# Fitting a minibinder to a helical face of chorismate mutase/prephenate dehydratase

A surface that mixes leucine, isoleucine and valine with lysine and arginine poses a chemical problem: a partner has to cover the nonpolar side chains without burying the neighbouring charges unpaired. The site studied here, on a bacterial chorismate mutase/prephenate dehydratase, was such a surface. All structures and outcomes below were computed, and none was measured.

Target sequence: MKIDLLRQKIDKIDAKLVELIGKRFYISEQIGVIKKREGVKVFDKKREGDVMKSVEGLAKKVGIGEKVIEKIYKIILVESRKRQG

Starting binder sequence: GDDDDDDEDELEEQLNQLVLLYFLFLYFFWKDIIDDAKDPIAKNPEFKKELIEIIRQDFNEEMELFGDDLSEEQREFFRSLADELVRRVENAS

Predicted starting complex, target first:
């Protein structure tokens, strides 16, 4: 009973994570359209480095695995950059 | 039995980690939007107000859904992050 409830909650949060990641990719595409129209560079290496440092710091503060979060978020940033165009 | 208790502890820790991850992604999702929209925010007081309401509603809704899977300290921390996002919007210039 209790295990089944926990599994249902995990399934629900997994679905929410997928939805949020998809929403992030969609917005990245829209940001790319705006940046291309305005002649702004899509990729900003310094900003991505700053984002990764911020992600690492918050992961540490909340007690979640820093290295795992780094790998996950780096994949998200790479895909977001591709979708920006 | 003992095996069930170990599985439940593992699943509870997994759930806590996933909820933490979700709230971190939610925070960075909004932070990126705010940073990219600084000029529209600074120039449009009604857009600024609407954005603040949406951010607060988003965090409140997810806290109602998953807040019980976080410690009180973790809930307070993410509430403080939501307040930081609101201040980011308010201070956009």
């Amino acid at each position: 009973m209790k295990i089944d409830l926990l599994r249902q909650k995990i399934d629900k949060i997994d679905a929410k994570l997928v939805e949020l990641i998809g929403k992030r990719f969609y917005i990245s595409e829209q940001i790319g359209v705006i940046k291309k129209r305005e002649g702004v560079k899509v990729f900003d290496k310094k900003r991505e480095g700053d984002v990764m440092k911020s992600v690492e710091g918050l992961a540490k503060k909340v007690g979640i695995g820093e290295k795992v979060i780094e790998k996950i978020y780096k994949i998200i940033l790479v895909e977001s950059r591709k979708r920006q165009g | 039995g003992d095996d069930d208790d170990d599985d439940e502890d593992e699943l509870e820790e997994q759930l806590n980690q996933l909820v933490l991850l979700y709230f971190l992604f939610l925070y960075f999702f909004w932070k990126d939007i705010i940073d990219d929209a600084k000029d529209p925010i600074a120039k449009n007081p009604e857009f600024k107000k609407e954005l603040i309401e949406i951010i607060r509603q988003d965090f409140n809704e997810e806290m109602e859904l998953f807040g019980d899977d976080l410690s009180e300290e973790q809930r307070e921390f993410f509430r403080s992050l939501a307040d930081e996002l609101v201040r980011r919007v308010e201070n956009a210039s």

The 93-residue binder laid its long first helix along the target's helices, with further contacts from its second and third. Each mutant was compared with the parent, meaning the best design up to that point.

## L18N/L24R

The L18N/L24R mutant was predicted to be strongly affinity-reducing. In the parent's first helix, Leu18 rested on target Ile10 and Ile13, and Leu24 on target Leu58 and Ala59. The mutant could not be placed reliably. Polar groups probably suited these nonpolar patches poorly, though neither edit was tested alone.

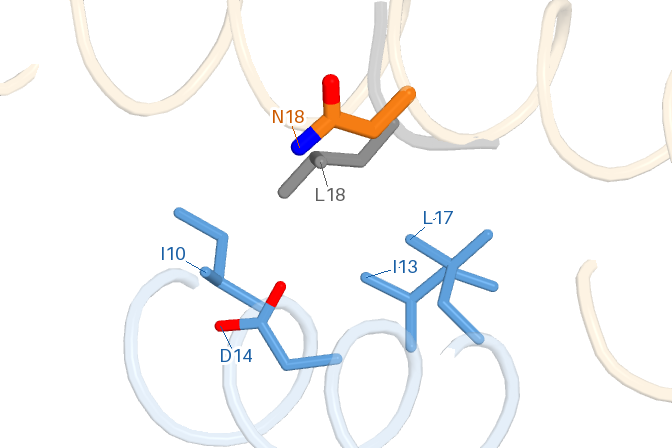
L18N laid onto the parent's pose near target Ile10, Ile13 and Leu17, with the old side chain gray, the new one orange and target residues blue. These views use one predicted model apiece and draw its polar contacts as dashes; some don't hold up in repeat predictions, and the text doesn't count them.

## L15M/D32S

For predicted binding, L15M/D32S was neutral, and the parent was retained. The pose shifted: binder Met15 kept target Lys9 but traded Ile10 for Leu5 and Leu6. Binder Ser32 replaced a salt bridge to target Arg24 with a hydrogen bond and also touched target Val51. Gains and losses may have cancelled.

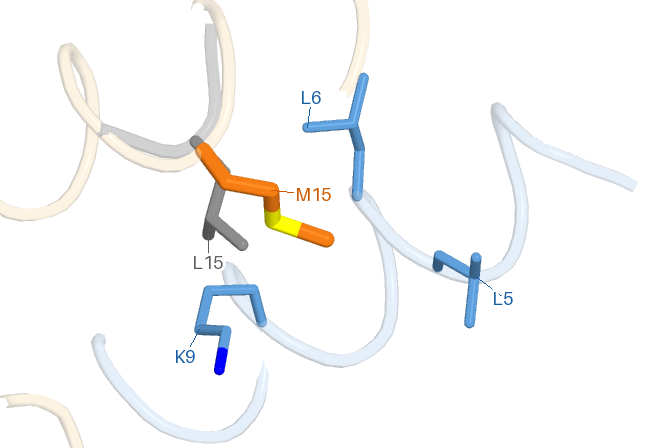
L15M near target Leu5, Leu6 and Lys9, with the parent laid onto the new pose.

## L18F/L20N/D69H

The L18F/L20N/D69H mutant was expected to bind less tightly than the parent. No dependable pose emerged. The edits enlarged the side chain facing target Ile10 and Ile13, put an amide where leucine had met target Val62 and Ile64, and removed the second-helix acid paired with target Lys9. Any of these could have contributed.

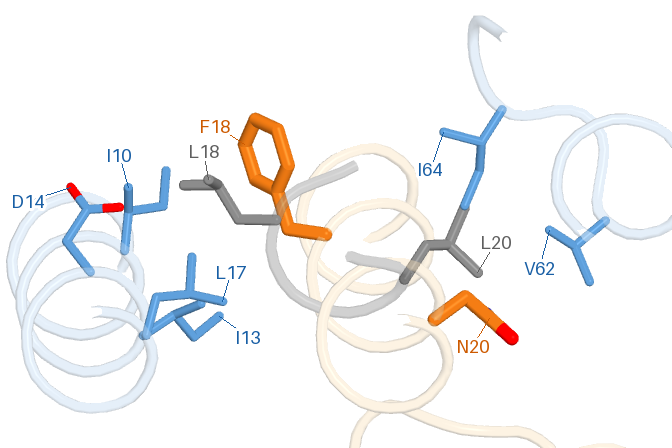
L18F/L20N with target Ile10, Ile13, Val62 and Ile64.

## F29Y

The modelled effect of F29Y on target engagement was a large improvement, and this mutant became the parent. Binder Tyr29 lay against target Leu20, Lys23, Arg24 and Ile27, just as phenylalanine had, so the contacts did not explain the gain. A ring with a polar tip may have better suited this border between hydrocarbon and charge.

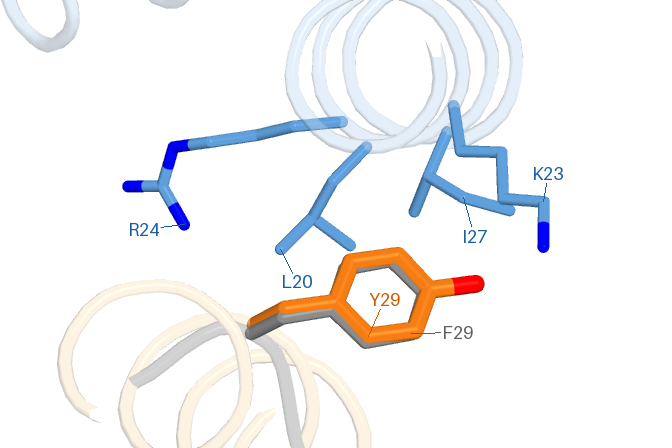
F29Y among target Leu20, Lys23, Arg24 and Ile27.

## L18M/Y29A/F77Y

With L18M/Y29A/F77Y, the complex was predicted to form far less readily. Binder Met18 preserved the contacts with target Ile10 and Ile13, but binder Ala29 reached only target Arg24. In the binder's third helix, Tyr77 lost target Val62. Removing the ring at position 29 was a plausible main cause, although it was not isolated.

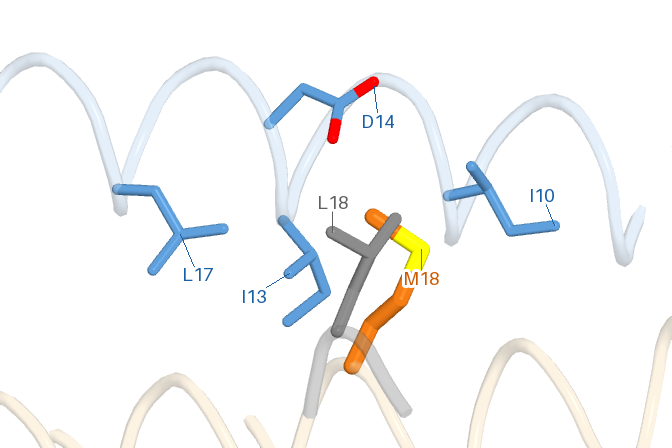
L18M beside target Ile10, Ile13, Asp14 and Leu17.

## L24M/Y29N

The prediction classed L24M/Y29N as affinity-reducing. Binder Met24 kept target Leu58 and added Ala59. Binder Asn29, however, only grazed target Leu20 and Arg24 and lost Lys23 and Ile27. The short amide probably could not cover the surface that tyrosine had.

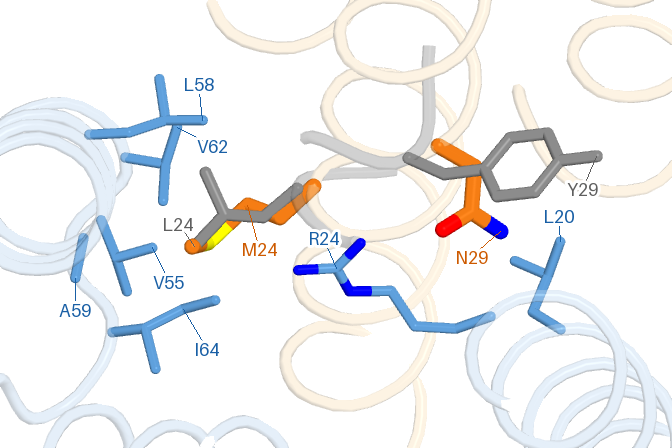
L24M/Y29N with target Leu20, Arg24, Leu58 and Ala59.

## L26F

For computed binding, L26F was detrimental. Both the old and new side chains touched target Leu20, but elsewhere binder Val19 lost target Ile13 and binder Leu20 lost target Val62. The bulkier ring found no new partner and may have nudged the first helix out of its fit.

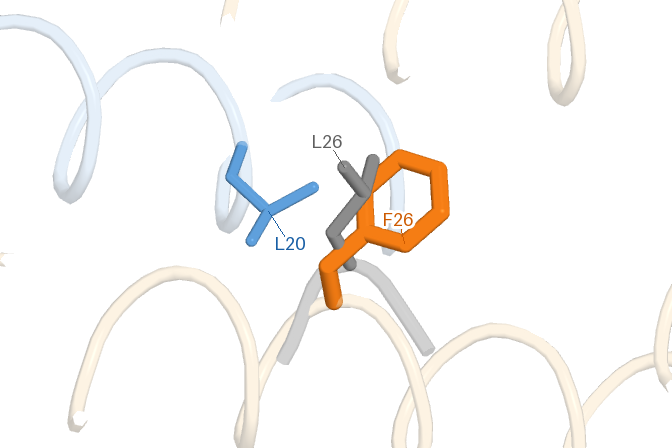
L26F next to target Leu20.

## F25W

The F25W mutant was expected to bind much less tightly than the parent. Binder Phe25 had nestled among target Leu17, Ile21, Ile72, Tyr73 and Ile76, whereas the tryptophan version had no reliable placement. Since both residues are aromatic, the likeliest reading was that the indole was too large for this pocket.

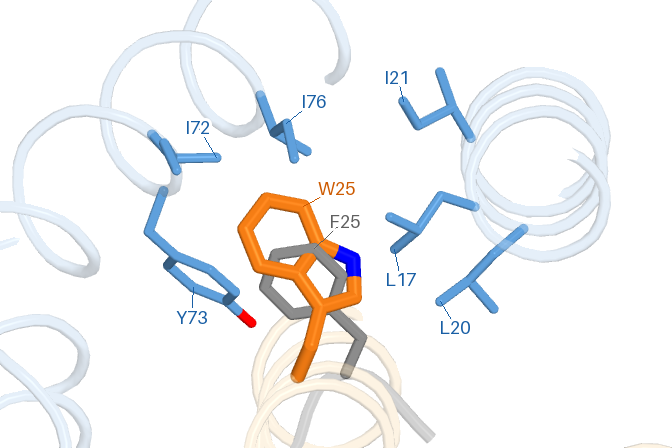
F25W with target Leu17, Ile21, Ile72, Tyr73 and Ile76.

## D3T/V19T

Modelled target engagement improved with D3T/V19T, and both edits were carried forward. Binder position 3 had no lasting target contact before or after. Binder Thr19 only brushed target Ile13, where valine had sat firmly, and contacts elsewhere with target Leu58 and Val62 were lost. These changes did not account for the gain.

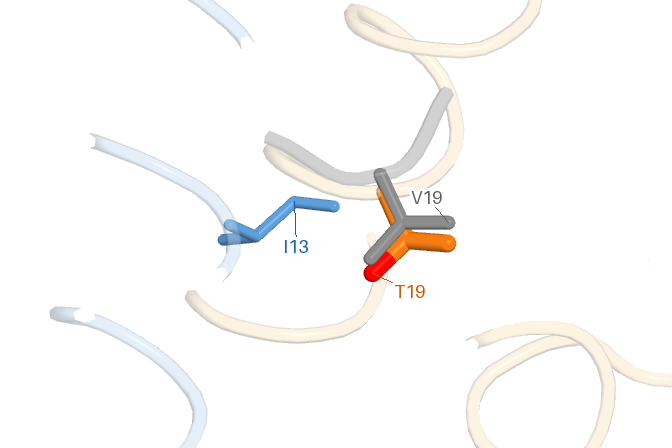
V19T beside target Ile13.

## D6T/L26M/Y29I

After D6T/L26M/Y29I, the complex was predicted to form much less readily. Binder position 6 remained off the interface, and Met26 made only glancing contact with target Leu20. Binder Ile29 held target Leu20 and Arg24 but gave up Lys23 and Ile27. Thinner coverage of this target helix probably contributed.

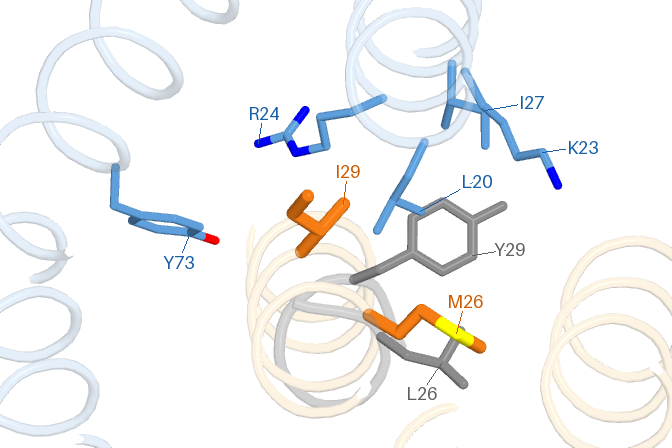
L26M/Y29I with target Leu20, Lys23, Arg24 and Ile27.

## L15Y/Y22L/Y27M

The L15Y/Y22L/Y27M mutant was computed to be strongly affinity-reducing. In a shifted pose, binder Tyr15 gained target Ile13. Binder Tyr22 had spanned target Ile13, Lys16, Leu17 and Leu20, of which leucine retained only Leu17, and binder Met27 let go of target Leu58. The added ring apparently did not make up for those removed.

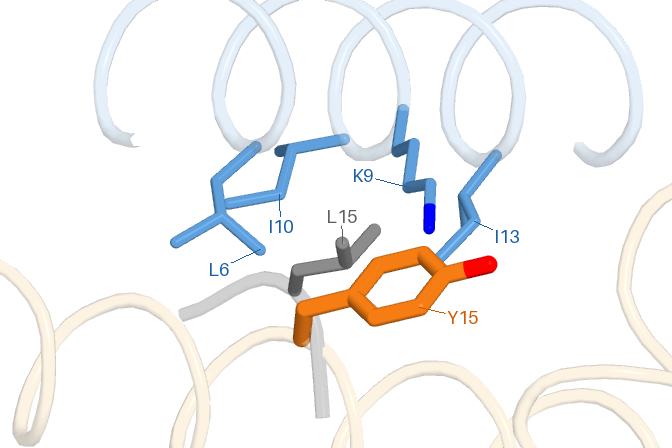
L15Y near target Leu6, Lys9, Ile10 and Ile13.

## D32T/A37L

For predicted binding, D32T/A37L was beneficial, and it became the parent. Binder Asp32 had formed salt bridges with target Arg24 and Arg47 and a hydrogen bond with target Tyr73. Threonine instead leaned on that Arg24 and hydrogen-bonded to it, while binder Leu37 newly skimmed target Ile34. Added nonpolar contact may have outweighed the lost ion pairs, but the credit could not be divided.

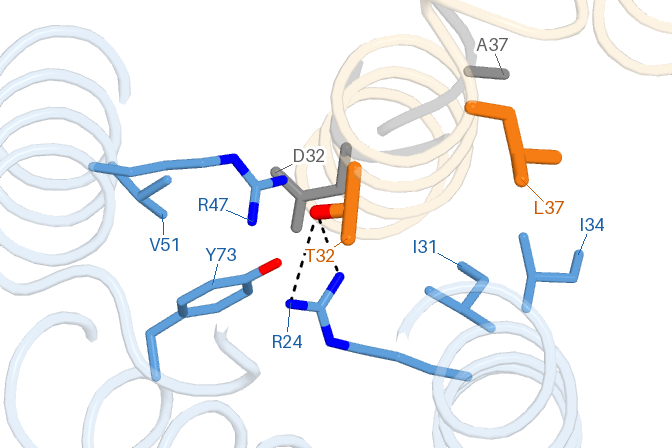
D32T/A37L with target Arg24, Ile34, Arg47 and Tyr73.

## F28Y/Y29L

The F28Y/Y29L mutant was expected to bind more weakly than the parent. Binder Tyr28 kept phenylalanine's contacts and added hydrogen bonds to target Ser54 and the backbone of target Ser54 and Val55. Binder Leu29 lost target Leu20. Either the new bonds were worth little, or losing the neighbouring ring outweighed them.

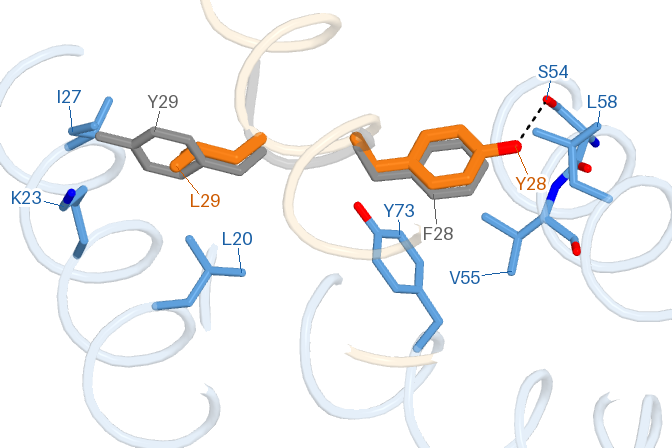
F28Y/Y29L with target Leu20, Lys23, Ser54, Val55 and Tyr73.

## E62H

With E62H, modelled engagement was comparable to the parent's, and the edit was not kept. Glu62, in the binder's second helix, had formed a salt bridge with target Lys16, which histidine scarcely reached. That ion pair seemed to contribute little, as is common where water competes for the charges.

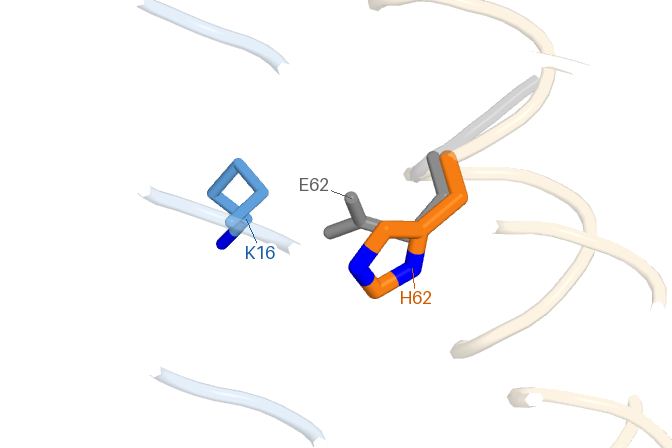
E62H opposite target Lys16.

## L24I/F25L/F28D

With L24I/F25L/F28D, the complex was predicted to form more readily, and all three edits entered the parent. Binder Ile24 added target Val55 to Leu58 and Ala59. Binder Leu25 kept target Ile21 and Tyr73, gained target Leu20, and withdrew from target Ile72 and Ile76.

Binder Asp28 gave up the ring's contacts with target Ser54 and Leu58 but formed a salt bridge with target Arg24 and a hydrogen bond with target Tyr73. Both had been partners of binder Asp32, so the earlier D32T may have left an opening for this carboxylate. The gain belonged to the three edits together.

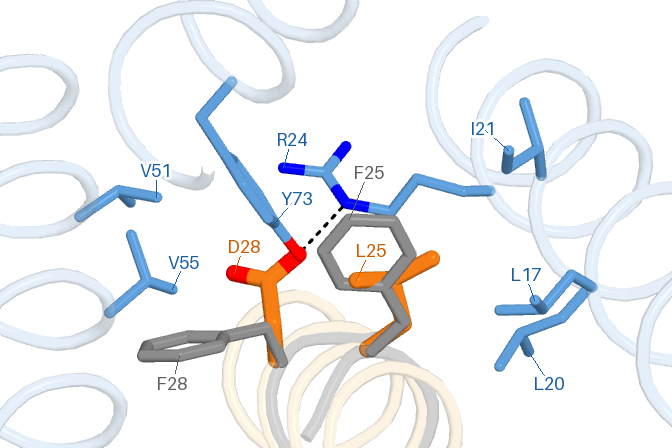
F25L/F28D with target Leu20, Ile21, Arg24, Val55 and Tyr73.

## L11E

The L11E mutant was predicted to be affinity-neutral and was set aside. Binder Glu11 preserved leucine's contacts with target Ile3, Leu6 and Ile10 and added a salt bridge to target Arg7. Binder Glu12 also paired with target Lys2. The cost of partly desolvating the new charge may have offset these additions.

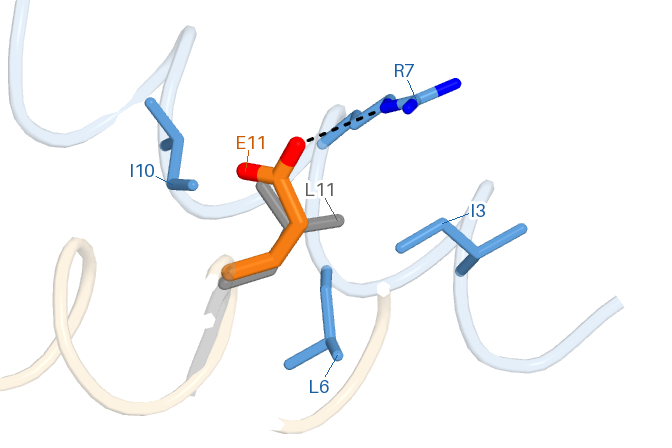
L11E among target Ile3, Leu6, Arg7 and Ile10.

## K31D/P40E

For computed binding, K31D/P40E was neutral, leaving the parent unchanged. Binder position 31 exchanged a hydrogen bond to target Ser54 for a salt bridge to target Arg47, while binder Asp36 lost its own bridge to that arginine. Binder position 40 stayed out of contact. One acid appeared simply to have replaced another.

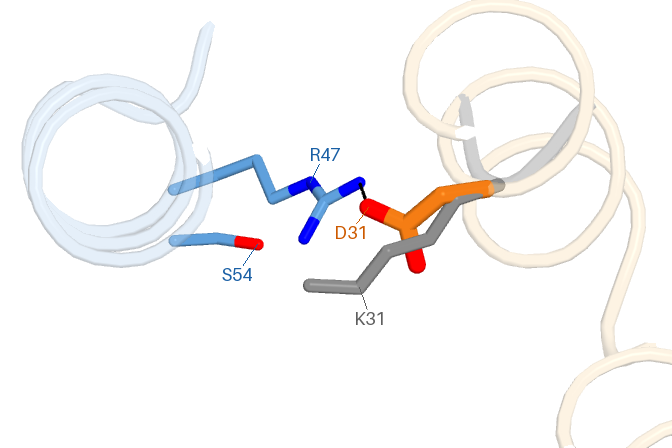
K31D with target Arg47 and Ser54.

## K31D/L65D

The K31D/L65D mutant was expected to bind about as well as the parent and was not adopted. Binder Asp31 again took target Arg47 from binder Asp36. In the second helix, Asp65 lost leucine's faint contact with target Lys12 and formed no steady salt bridge. The extra negative charge brought no evident benefit.

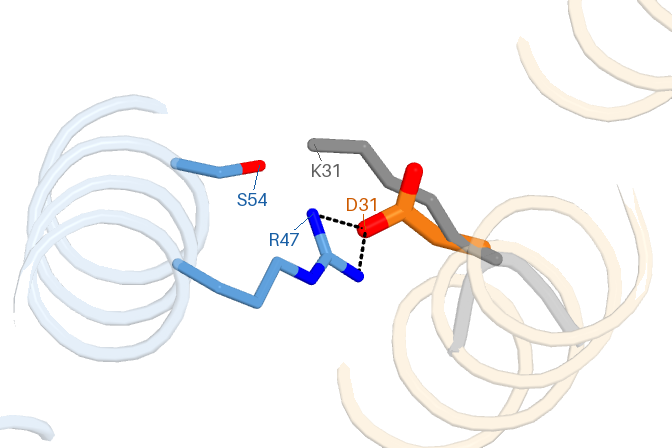
K31D in this mutant, near target Arg47 and Ser54.

## The final design and what the target wants

The best design was the parent established by L24I/F25L/F28D. It carried D3T/V19T/L24I/F25L/F28D/F29Y/D32T/A37L, had a confidently modelled interface, and was predicted to bind far better than the starting binder.

Final binder sequence: GDTDDDDEDELEEQLNQLTLLYFILLYDYWKTIIDDLKDPIAKNPEFKKELIEIIRQDFNEEMELFGDDLSEEQREFFRSLADELVRRVENAS

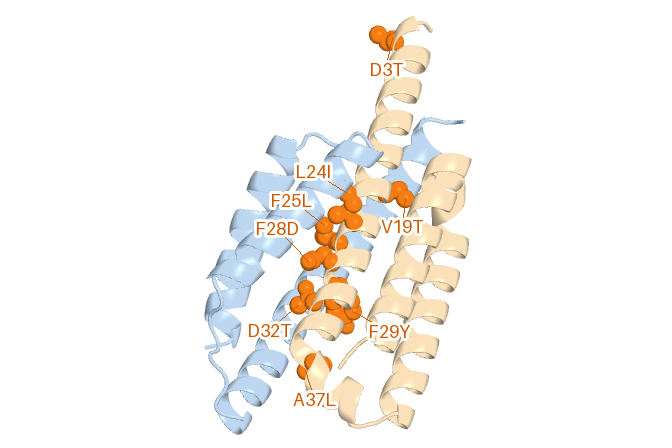
The final complex, with the target pale blue, the binder pale orange and side chains that differ from the start as orange spheres.

The predictions favored a long helix with a largely nonpolar face. Binder Leu15, Leu18, Leu21 and Tyr22 covered the strip formed by target Ile10, Ile13 and Leu17, while binder Leu20, Ile24, Tyr27, Phe77 and Phe78 covered the patch around target Leu58 and Val62. Tyrosine at binder position 29 was the clearest preference: it gave a large predicted gain alone, and every mutant that replaced it fared worse, though always alongside other edits. Binder position 25 accommodated leucine or phenylalanine, and position 26 did best with leucine.

Near target Arg24 and Tyr73, the predictions favored small polar partners, with aspartate at binder position 28 and threonine at 32, each adopted as part of a combination. Salt bridges made or broken at binder positions 11, 31 and 62 made little difference. The predictions argued against larger rings at binder positions 25 and 26 and, on the less direct evidence of combined edits, against polar residues at 18, 20 and 24 or removal of the tyrosines at 22 and 27.